An arginine juts from a helix in the middle of the site we are looking at, with a histidine a turn further along and a tyrosine on a neighboring helix. The target is a DUF86 domain-containing protein from Pseudomonadota, and the binder is a helical minibinder of 73 residues.

Here is the target: MKFNTYQAETAAHAARQALILQEAKQRLQQNHSLSALEFSGVAHALQVITESAIGKAKHLLKAQGQVAPVSAYDCFALLHQLRLQTSEELQAWQRAVGLRNRIVHDYLNLDSRVIYRLLETNAYQFMLDFLNTPFQCNPDEVRGIKG

And here is the starting binder: SETVDEVSDRLYGKFYAITERNSDLAEIEEEMRRAIRAFAEETGVPEDSPEFRQFAGALRRLLEKTRRRLARQ

Folding the sequences together gives this model.
Amino acid sequence: MKFNTYQAETAAHAARQALILQEAKQRLQQNHSLSALEFSGVAHALQVITESAIGKAKHLLKAQGQVAPVSAYDCFALLHQLRLQTSEELQAWQRAVGLRNRIVHDYLNLDSRVIYRLLETNAYQFMLDFLNTPFQCNPDEVRGIKG
Amino acid sequence: SETVDEVSDRLYGKFYAITERNSDLAEIEEEMRRAIRAFAEETGVPEDSPEFRQFAGALRRLLEKTRRRLARQ
Repeated sequence: MKFNTYQAETAAHAARQALILQEAKQRLQQNHSLSALEFSGVAHALQVITESAIGKAKHLLKAQGQVAPVSAYDCFALLHQLRLQTSEELQAWQRAVGLRNRIVHDYLNLDSRVIYRLLETNAYQFMLDFLNTPFQCNPDEVRGIKG
Repeated sequence: SETVDEVSDRLYGKFYAITERNSDLAEIEEEMRRAIRAFAEETGVPEDSPEFRQFAGALRRLLEKTRRRLARQ
């Protein structure tokens, strides 16, 4: 199996956003709040990471011979049906997609405490882990063949 | 166990997906009411609380955006 440019670029974009989120967490710990600029940067980073994960999910679904659903929410539900995400992972993705939708479509009403809690608990880490996981599954698990 | 904010985000995302795949406003509005009921059931948050009003408000704003989008089609 070969790695492709898509996976490398996806991981690199995720790493850049992770640095923004790590810095923002440090500022929150120091100042107990974020400036408007810092808050906007965090919201953008979370949006980009989630959108990258949705894109990867759609690519994984297509690799499984599926038609990727239009809805991001339904993409992760289908991955779960195919046993490529656990129930716990699906629930975390449902929350992440919901938050991304609020950032994009209802930003003025977004409660900063949601963002602060997410930073304090590193609740975004599972998205980075997904983006960094090698694109293709172990051939032994799929075909019963030792690689 | 999920926090109130986590339930809110998950149910918002579920309702958002419904607005993407459905063009029947009456059905979408019924699904909004189901989401509001699910929020109350899963969180136990009183209807007169700020958290409930914030969630219900977010869904109503999304419904209005959807109504406008479908009207342009």

Every structure and every change in binding is a prediction, not a measurement.

## E2->D and Y16->M

If the binder is given E2->D and Y16->M, it is predicted to bind the target far worse. In the starting design, E2 on the opening loop forms a salt bridge with target R95, while Y16 on helix 1 rests against target N101 and hydrogen bonds to H105. The variant has no reliable pose, so we cannot say which mutation matters.

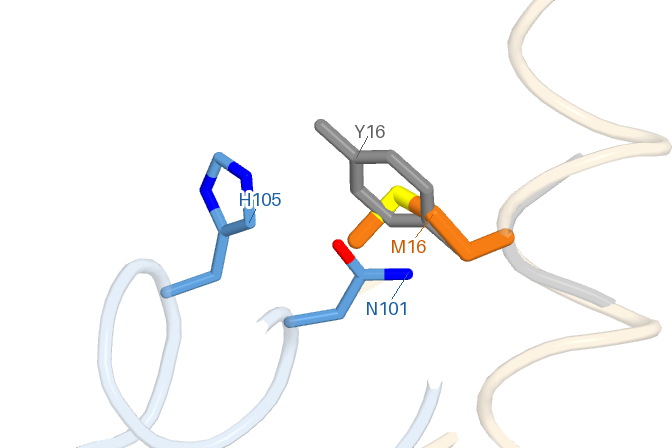
Y16->M near target N101 and H105, with the old side chain gray, the new one orange and target residues blue. The close-ups each come from a single predicted structure, whose polar contacts are dashed; some don't hold up in repeat predictions, and the text doesn't count them.

## E2->Y and R61->F

The E2->Y, R61->F variant shows much poorer predicted binding. R61, on helix 3, normally pairs with target D106 and touches N109. Neither aromatic replacement can form a salt bridge, which may be the trouble, but again the complex cannot be modelled with confidence.

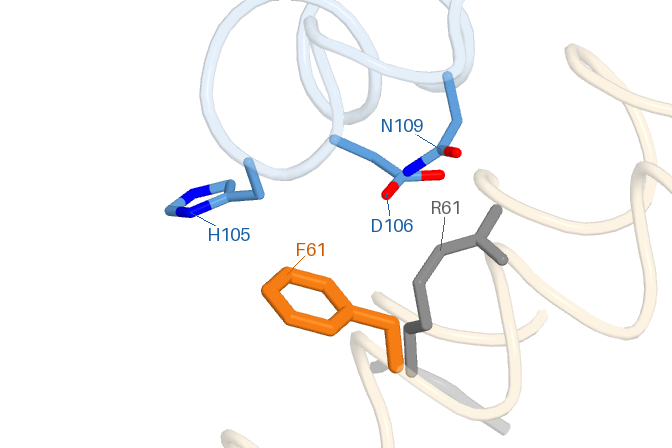
R61->F, laid onto the earlier pose, with target H105, D106 and N109.

## Y12->Q

For the binder in complex with the target, Y12->Q is predicted to reduce affinity sharply. The tyrosine on helix 1 lies against target N101 and R102. Glutamine keeps only R102, and binder S8 loses its hydrogen bond to that arginine. The broad ring probably covers a surface that a slim amide cannot.

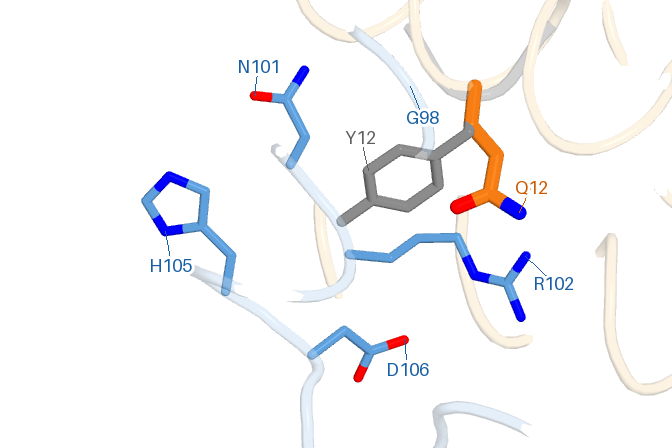
Y12->Q with target G98, N101, R102, H105 and D106.

## E2->H and E6->Q

Put simply, E2->H with E6->Q makes the modelled binder stick less tightly. Histidine gives up target Q91 and the R95 salt bridge, and only grazes R117 and T121. On helix 1, glutamine still touches R95 as E6 did. Removing negative charge beside this arginine is a plausible cost.

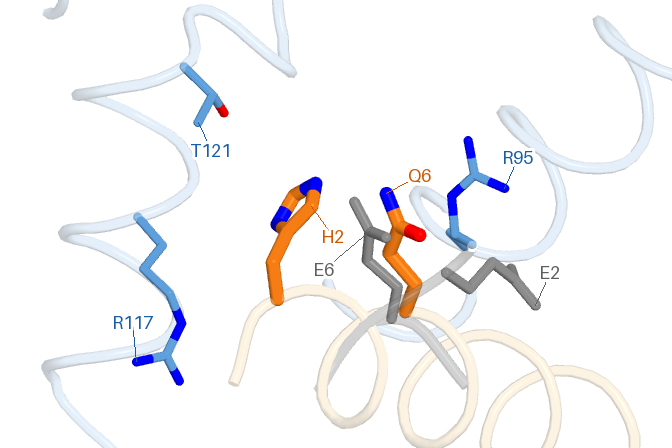
E2->H and E6->Q with target R95, R117 and T121, the old binder laid onto the new pose.

## I18->Y and F52->Y

Give the binder I18->Y and F52->Y, and it is predicted to bind better. These positions, on helices 1 and 3, make no lasting contact with the target before or after, so the interface does not explain the gain. Both tyrosines go into the working design.

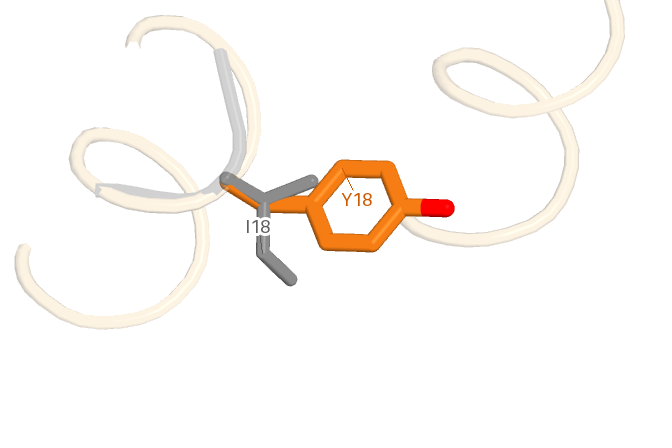
I18->Y, with no target residue close enough to draw.

## Y16->L and A58->R

The Y16->L, A58->R variant shows far poorer computed binding. Leucine loses target H105 and hardly reaches N101. On helix 3, the small alanine becomes an arginine that hydrogen bonds to the backbone of target G98 but presses against R102, another positive charge. Binder S8 and Y12 both lose R102, although D5 gains a salt bridge to it. Either the missing ring or the repulsion could be responsible.

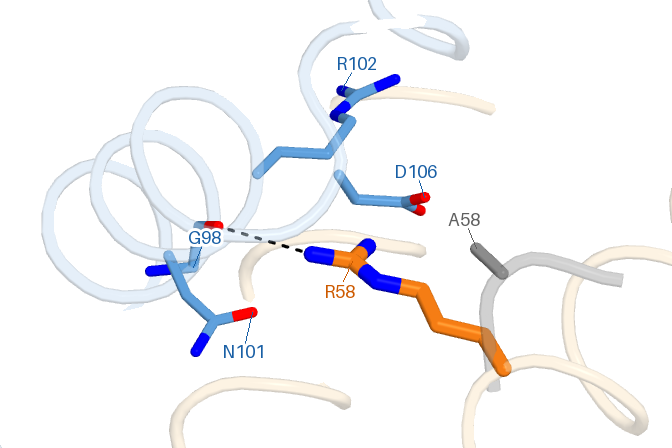
A58->R with target G98, N101, R102 and D106.

## D9->L

In the modelled complex, D9->L enhances affinity. Notice what it gives up: this helix 1 aspartate has a salt bridge with target R102, and binder S8 also loses its hydrogen bond there. Leucine keeps the contacts with target R95 and L99. Presumably a nonpolar side chain suits L99 and the arginine's hydrocarbon stem better than a partly buried charge does. L9 joins the working design.

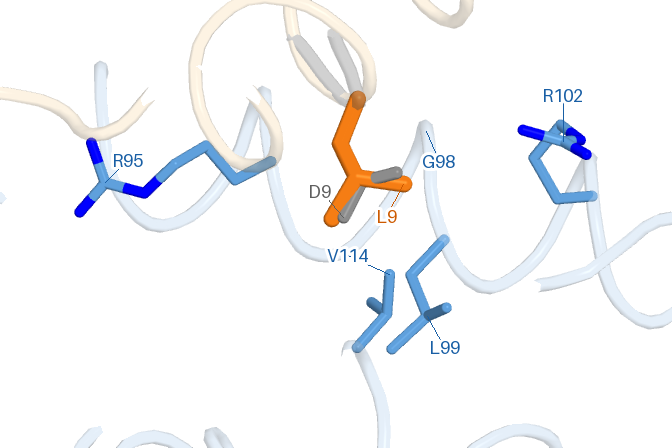
D9->L with target R95, G98, L99, R102 and V114.

## E6->Q and K65->R

Put simply, E6->Q with K65->R is expected to leave the binder sticking about as before. Glutamine stays against target R95. On helix 3, arginine trades the lysine's hydrogen bond to the backbone of target H105 for simple contact. Seeing E6->Q tolerated here hints that E2->H caused the earlier loss.

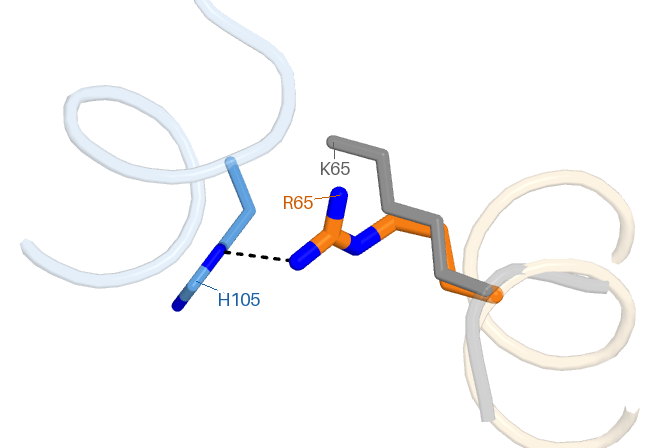
K65->R beside target H105.

## K65->E

If the binder is given K65->E, it is expected to bind no differently. Glutamate leans on target H105 and hydrogen bonds to it, replacing the lysine's backbone bond. Even reversed, charge seems to matter little here, and the working design keeps K65.

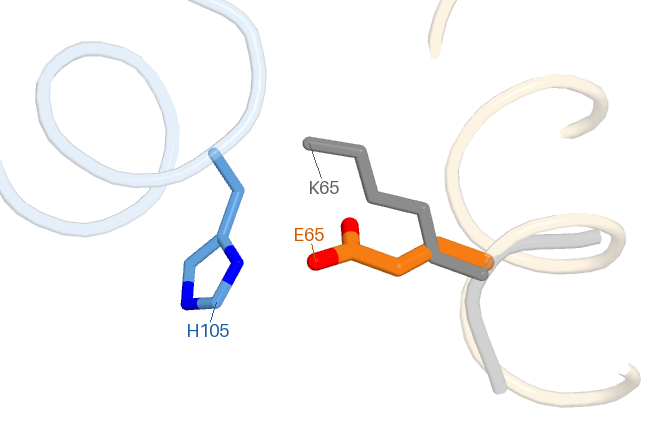
K65->E beside target H105.

## R61->Y

The R61->Y variant shows poorer predicted binding. Tyrosine still touches target D106, but the salt bridge and the N109 contact disappear. That pairing apparently outweighs any relief from removing a positive charge near target R102.

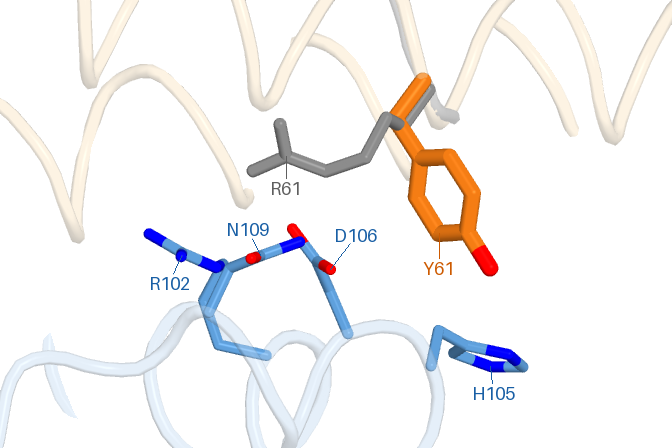
R61->Y with target R102, H105, D106 and N109.

## G13->Y

For this complex, G13->Y is predicted to be strongly affinity-reducing. The helix 1 glycine just brushes target Y73, G98 and N101. Tyrosine reaches Y73, Q94, V97 and G98, and even hydrogen bonds to the Y73 backbone. But binder K14 loses Y73, and E20 loses its bond to target S71. The ring may wedge apart surfaces that glycine lets sit close.

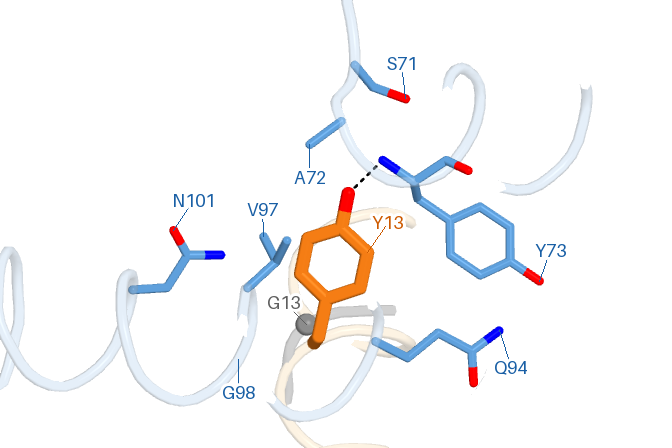
G13->Y with target S71, A72, Y73, Q94, V97, G98 and N101.

## K65->M

Simply put, with K65->M the binder is expected to hold on much as before. Methionine rests against target H105 without the lysine's hydrogen bond, so that bond looks dispensable.

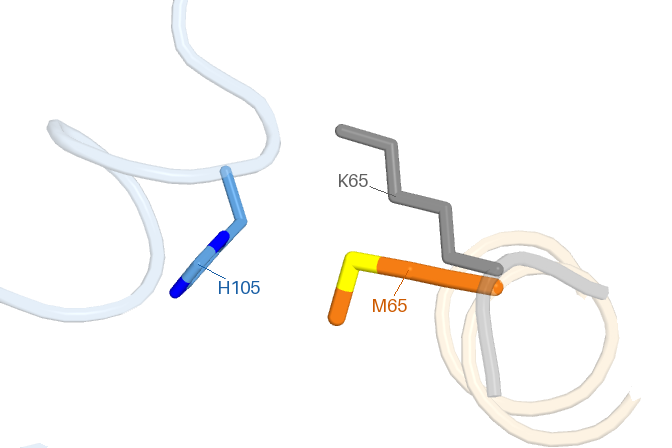
K65->M beside target H105.

## D5->W and A17->V

Given D5->W and A17->V, both on helix 1, the binder is predicted to bind far worse. Tryptophan spreads over target V114, R117 and L118 but forfeits the salt bridge to R117. Valine touches target Y73 as alanine did, while the K14 contact with Y73 and the E20 bond to S71 vanish. Lost charge, added bulk or both could explain it.

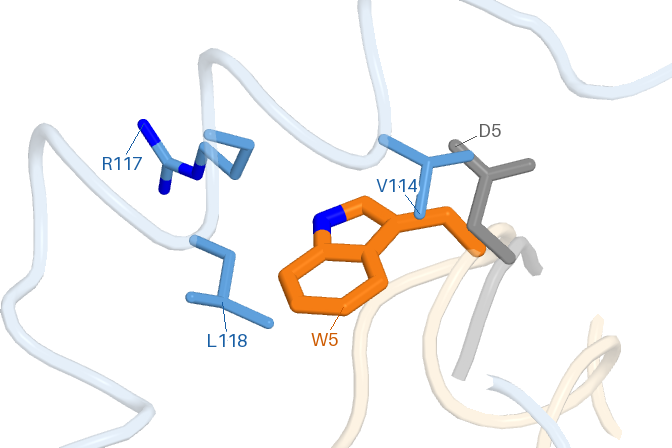
D5->W with target V114, R117 and L118.

## R21->Q

The R21->Q variant shows essentially unchanged predicted binding. On helix 1, a salt bridge with target D74 becomes a hydrogen bond, and binder E20 loses its bond to target S71. A neutral polar partner seems enough for D74, though the working design keeps R21.

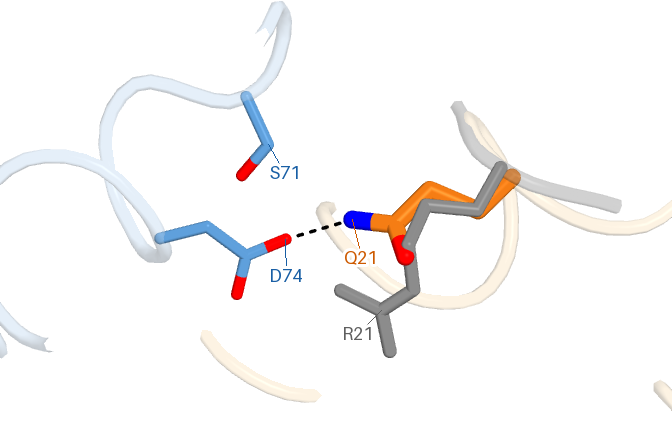
R21->Q with target S71 and D74.

## L9->W and E20->Q

In the computed complex, L9->W with E20->Q greatly reduces affinity. Tryptophan keeps target R95 and L99 and extends to G98, V114 and L118. Further along helix 1, glutamine leaves target S71 and only skims V70. The tryptophan may be too large for the space, but this pair alone cannot tell us.

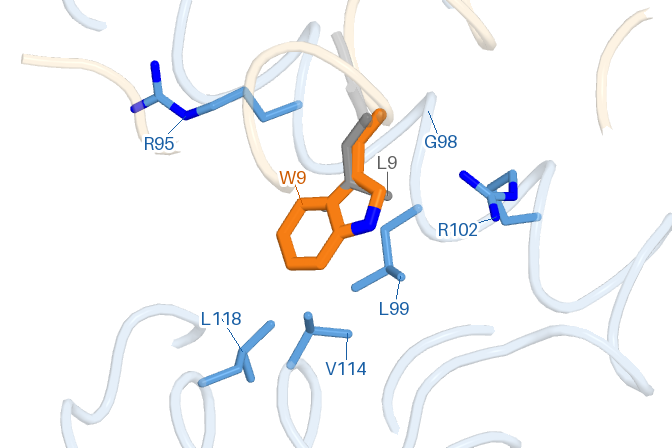
L9->W with target R95, G98, L99, R102, V114 and L118.

## R10->N and K65->R

Put simply, R10->N with K65->R is predicted to loosen the binder's grip. On helix 1, the long R10 lies along target Q91 and Q94, whereas asparagine touches R95 instead. R65 meets target H105 and hydrogen bonds to N101. The pose shifts, and binder E2 and E6 lose R95. Since K65->R was tolerated earlier, R10->N is the likelier cause.

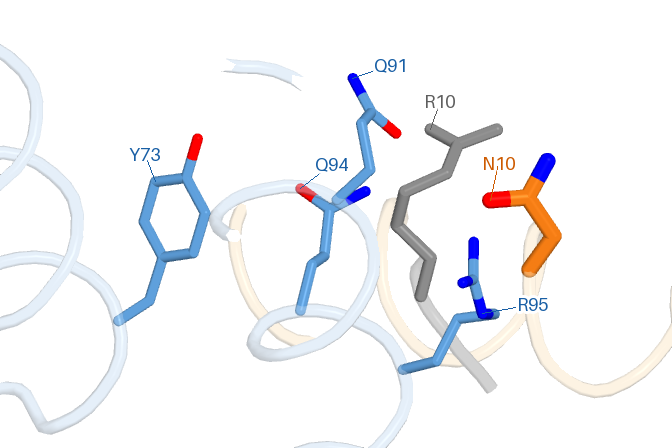
R10->N with target Y73, Q91, Q94 and R95.

## K14->V and R61->T

If the binder is given K14->V and R61->T, it is expected to bind much worse. Valine, on helix 1, touches target Q94 rather than Y73, where the lysine lay. Threonine scarcely reaches target D106 and loses N109. The missing salt bridge fits what we saw with R61->Y, though both mutations may contribute.

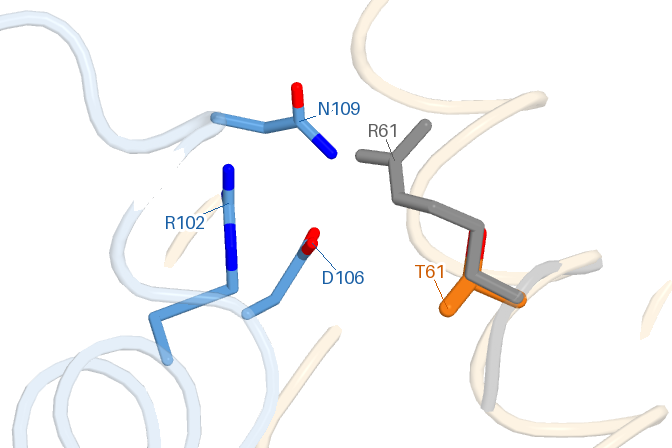
R61->T with target R102, D106 and N109.

## E20->Q

The E20->Q variant shows about the same predicted binding. Glutamine loses the hydrogen bond to target S71 and finds no steady partner. So that bond appears optional, and L9->W probably accounts for the large loss when the two came together.

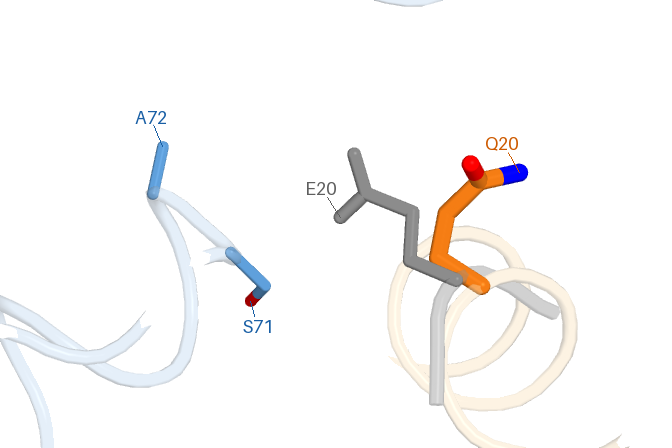
E20->Q with target S71 and A72.

## The design as a whole

The best design carries D9->L, I18->Y and F52->Y. It has a confidently modelled interface and is predicted to bind better than the start.

Here is its sequence: SETVDEVSLRLYGKFYAYTERNSDLAEIEEEMRRAIRAFAEETGVPEDSPEYRQFAGALRRLLEKTRRRLARQ

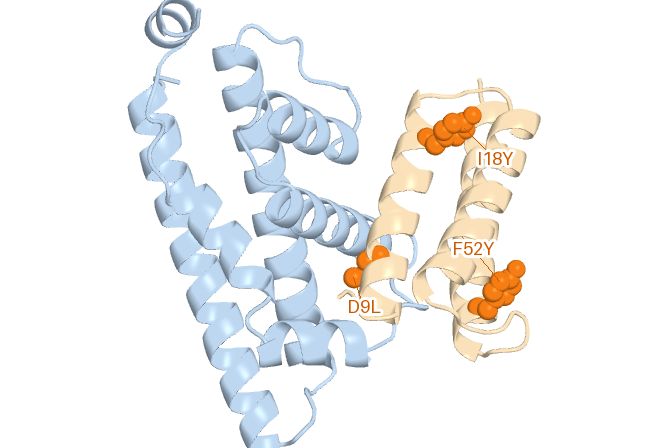
The whole complex, with the target pale blue, the binder pale orange and side chains that differ from the start as orange spheres.

So what does this target want? The predictions favor a binder whose first helix carries most of the interface: leucine at 9 against target R95 and L99, tyrosine at 12 against N101 and R102, and room left by glycine at 13. From helix 3, they favor arginine at 61, paired with target D106.

Paired mutations suggest, less firmly, keeping acids at binder 2 and 5 for target R95 and R117, long side chains at 10 and 14, and tyrosine at 16 for H105. The tyrosines at 18 and 52 help as a pair, for reasons the contacts do not reveal. Binder positions 6, 20, 21 and 65 tolerate the changes tried there.

The predictions argue against bulky rings at 9 or 13 and, more tentatively, against an arginine at 58 crowding target R102. Here, touching more of the target is no guarantee of a better design.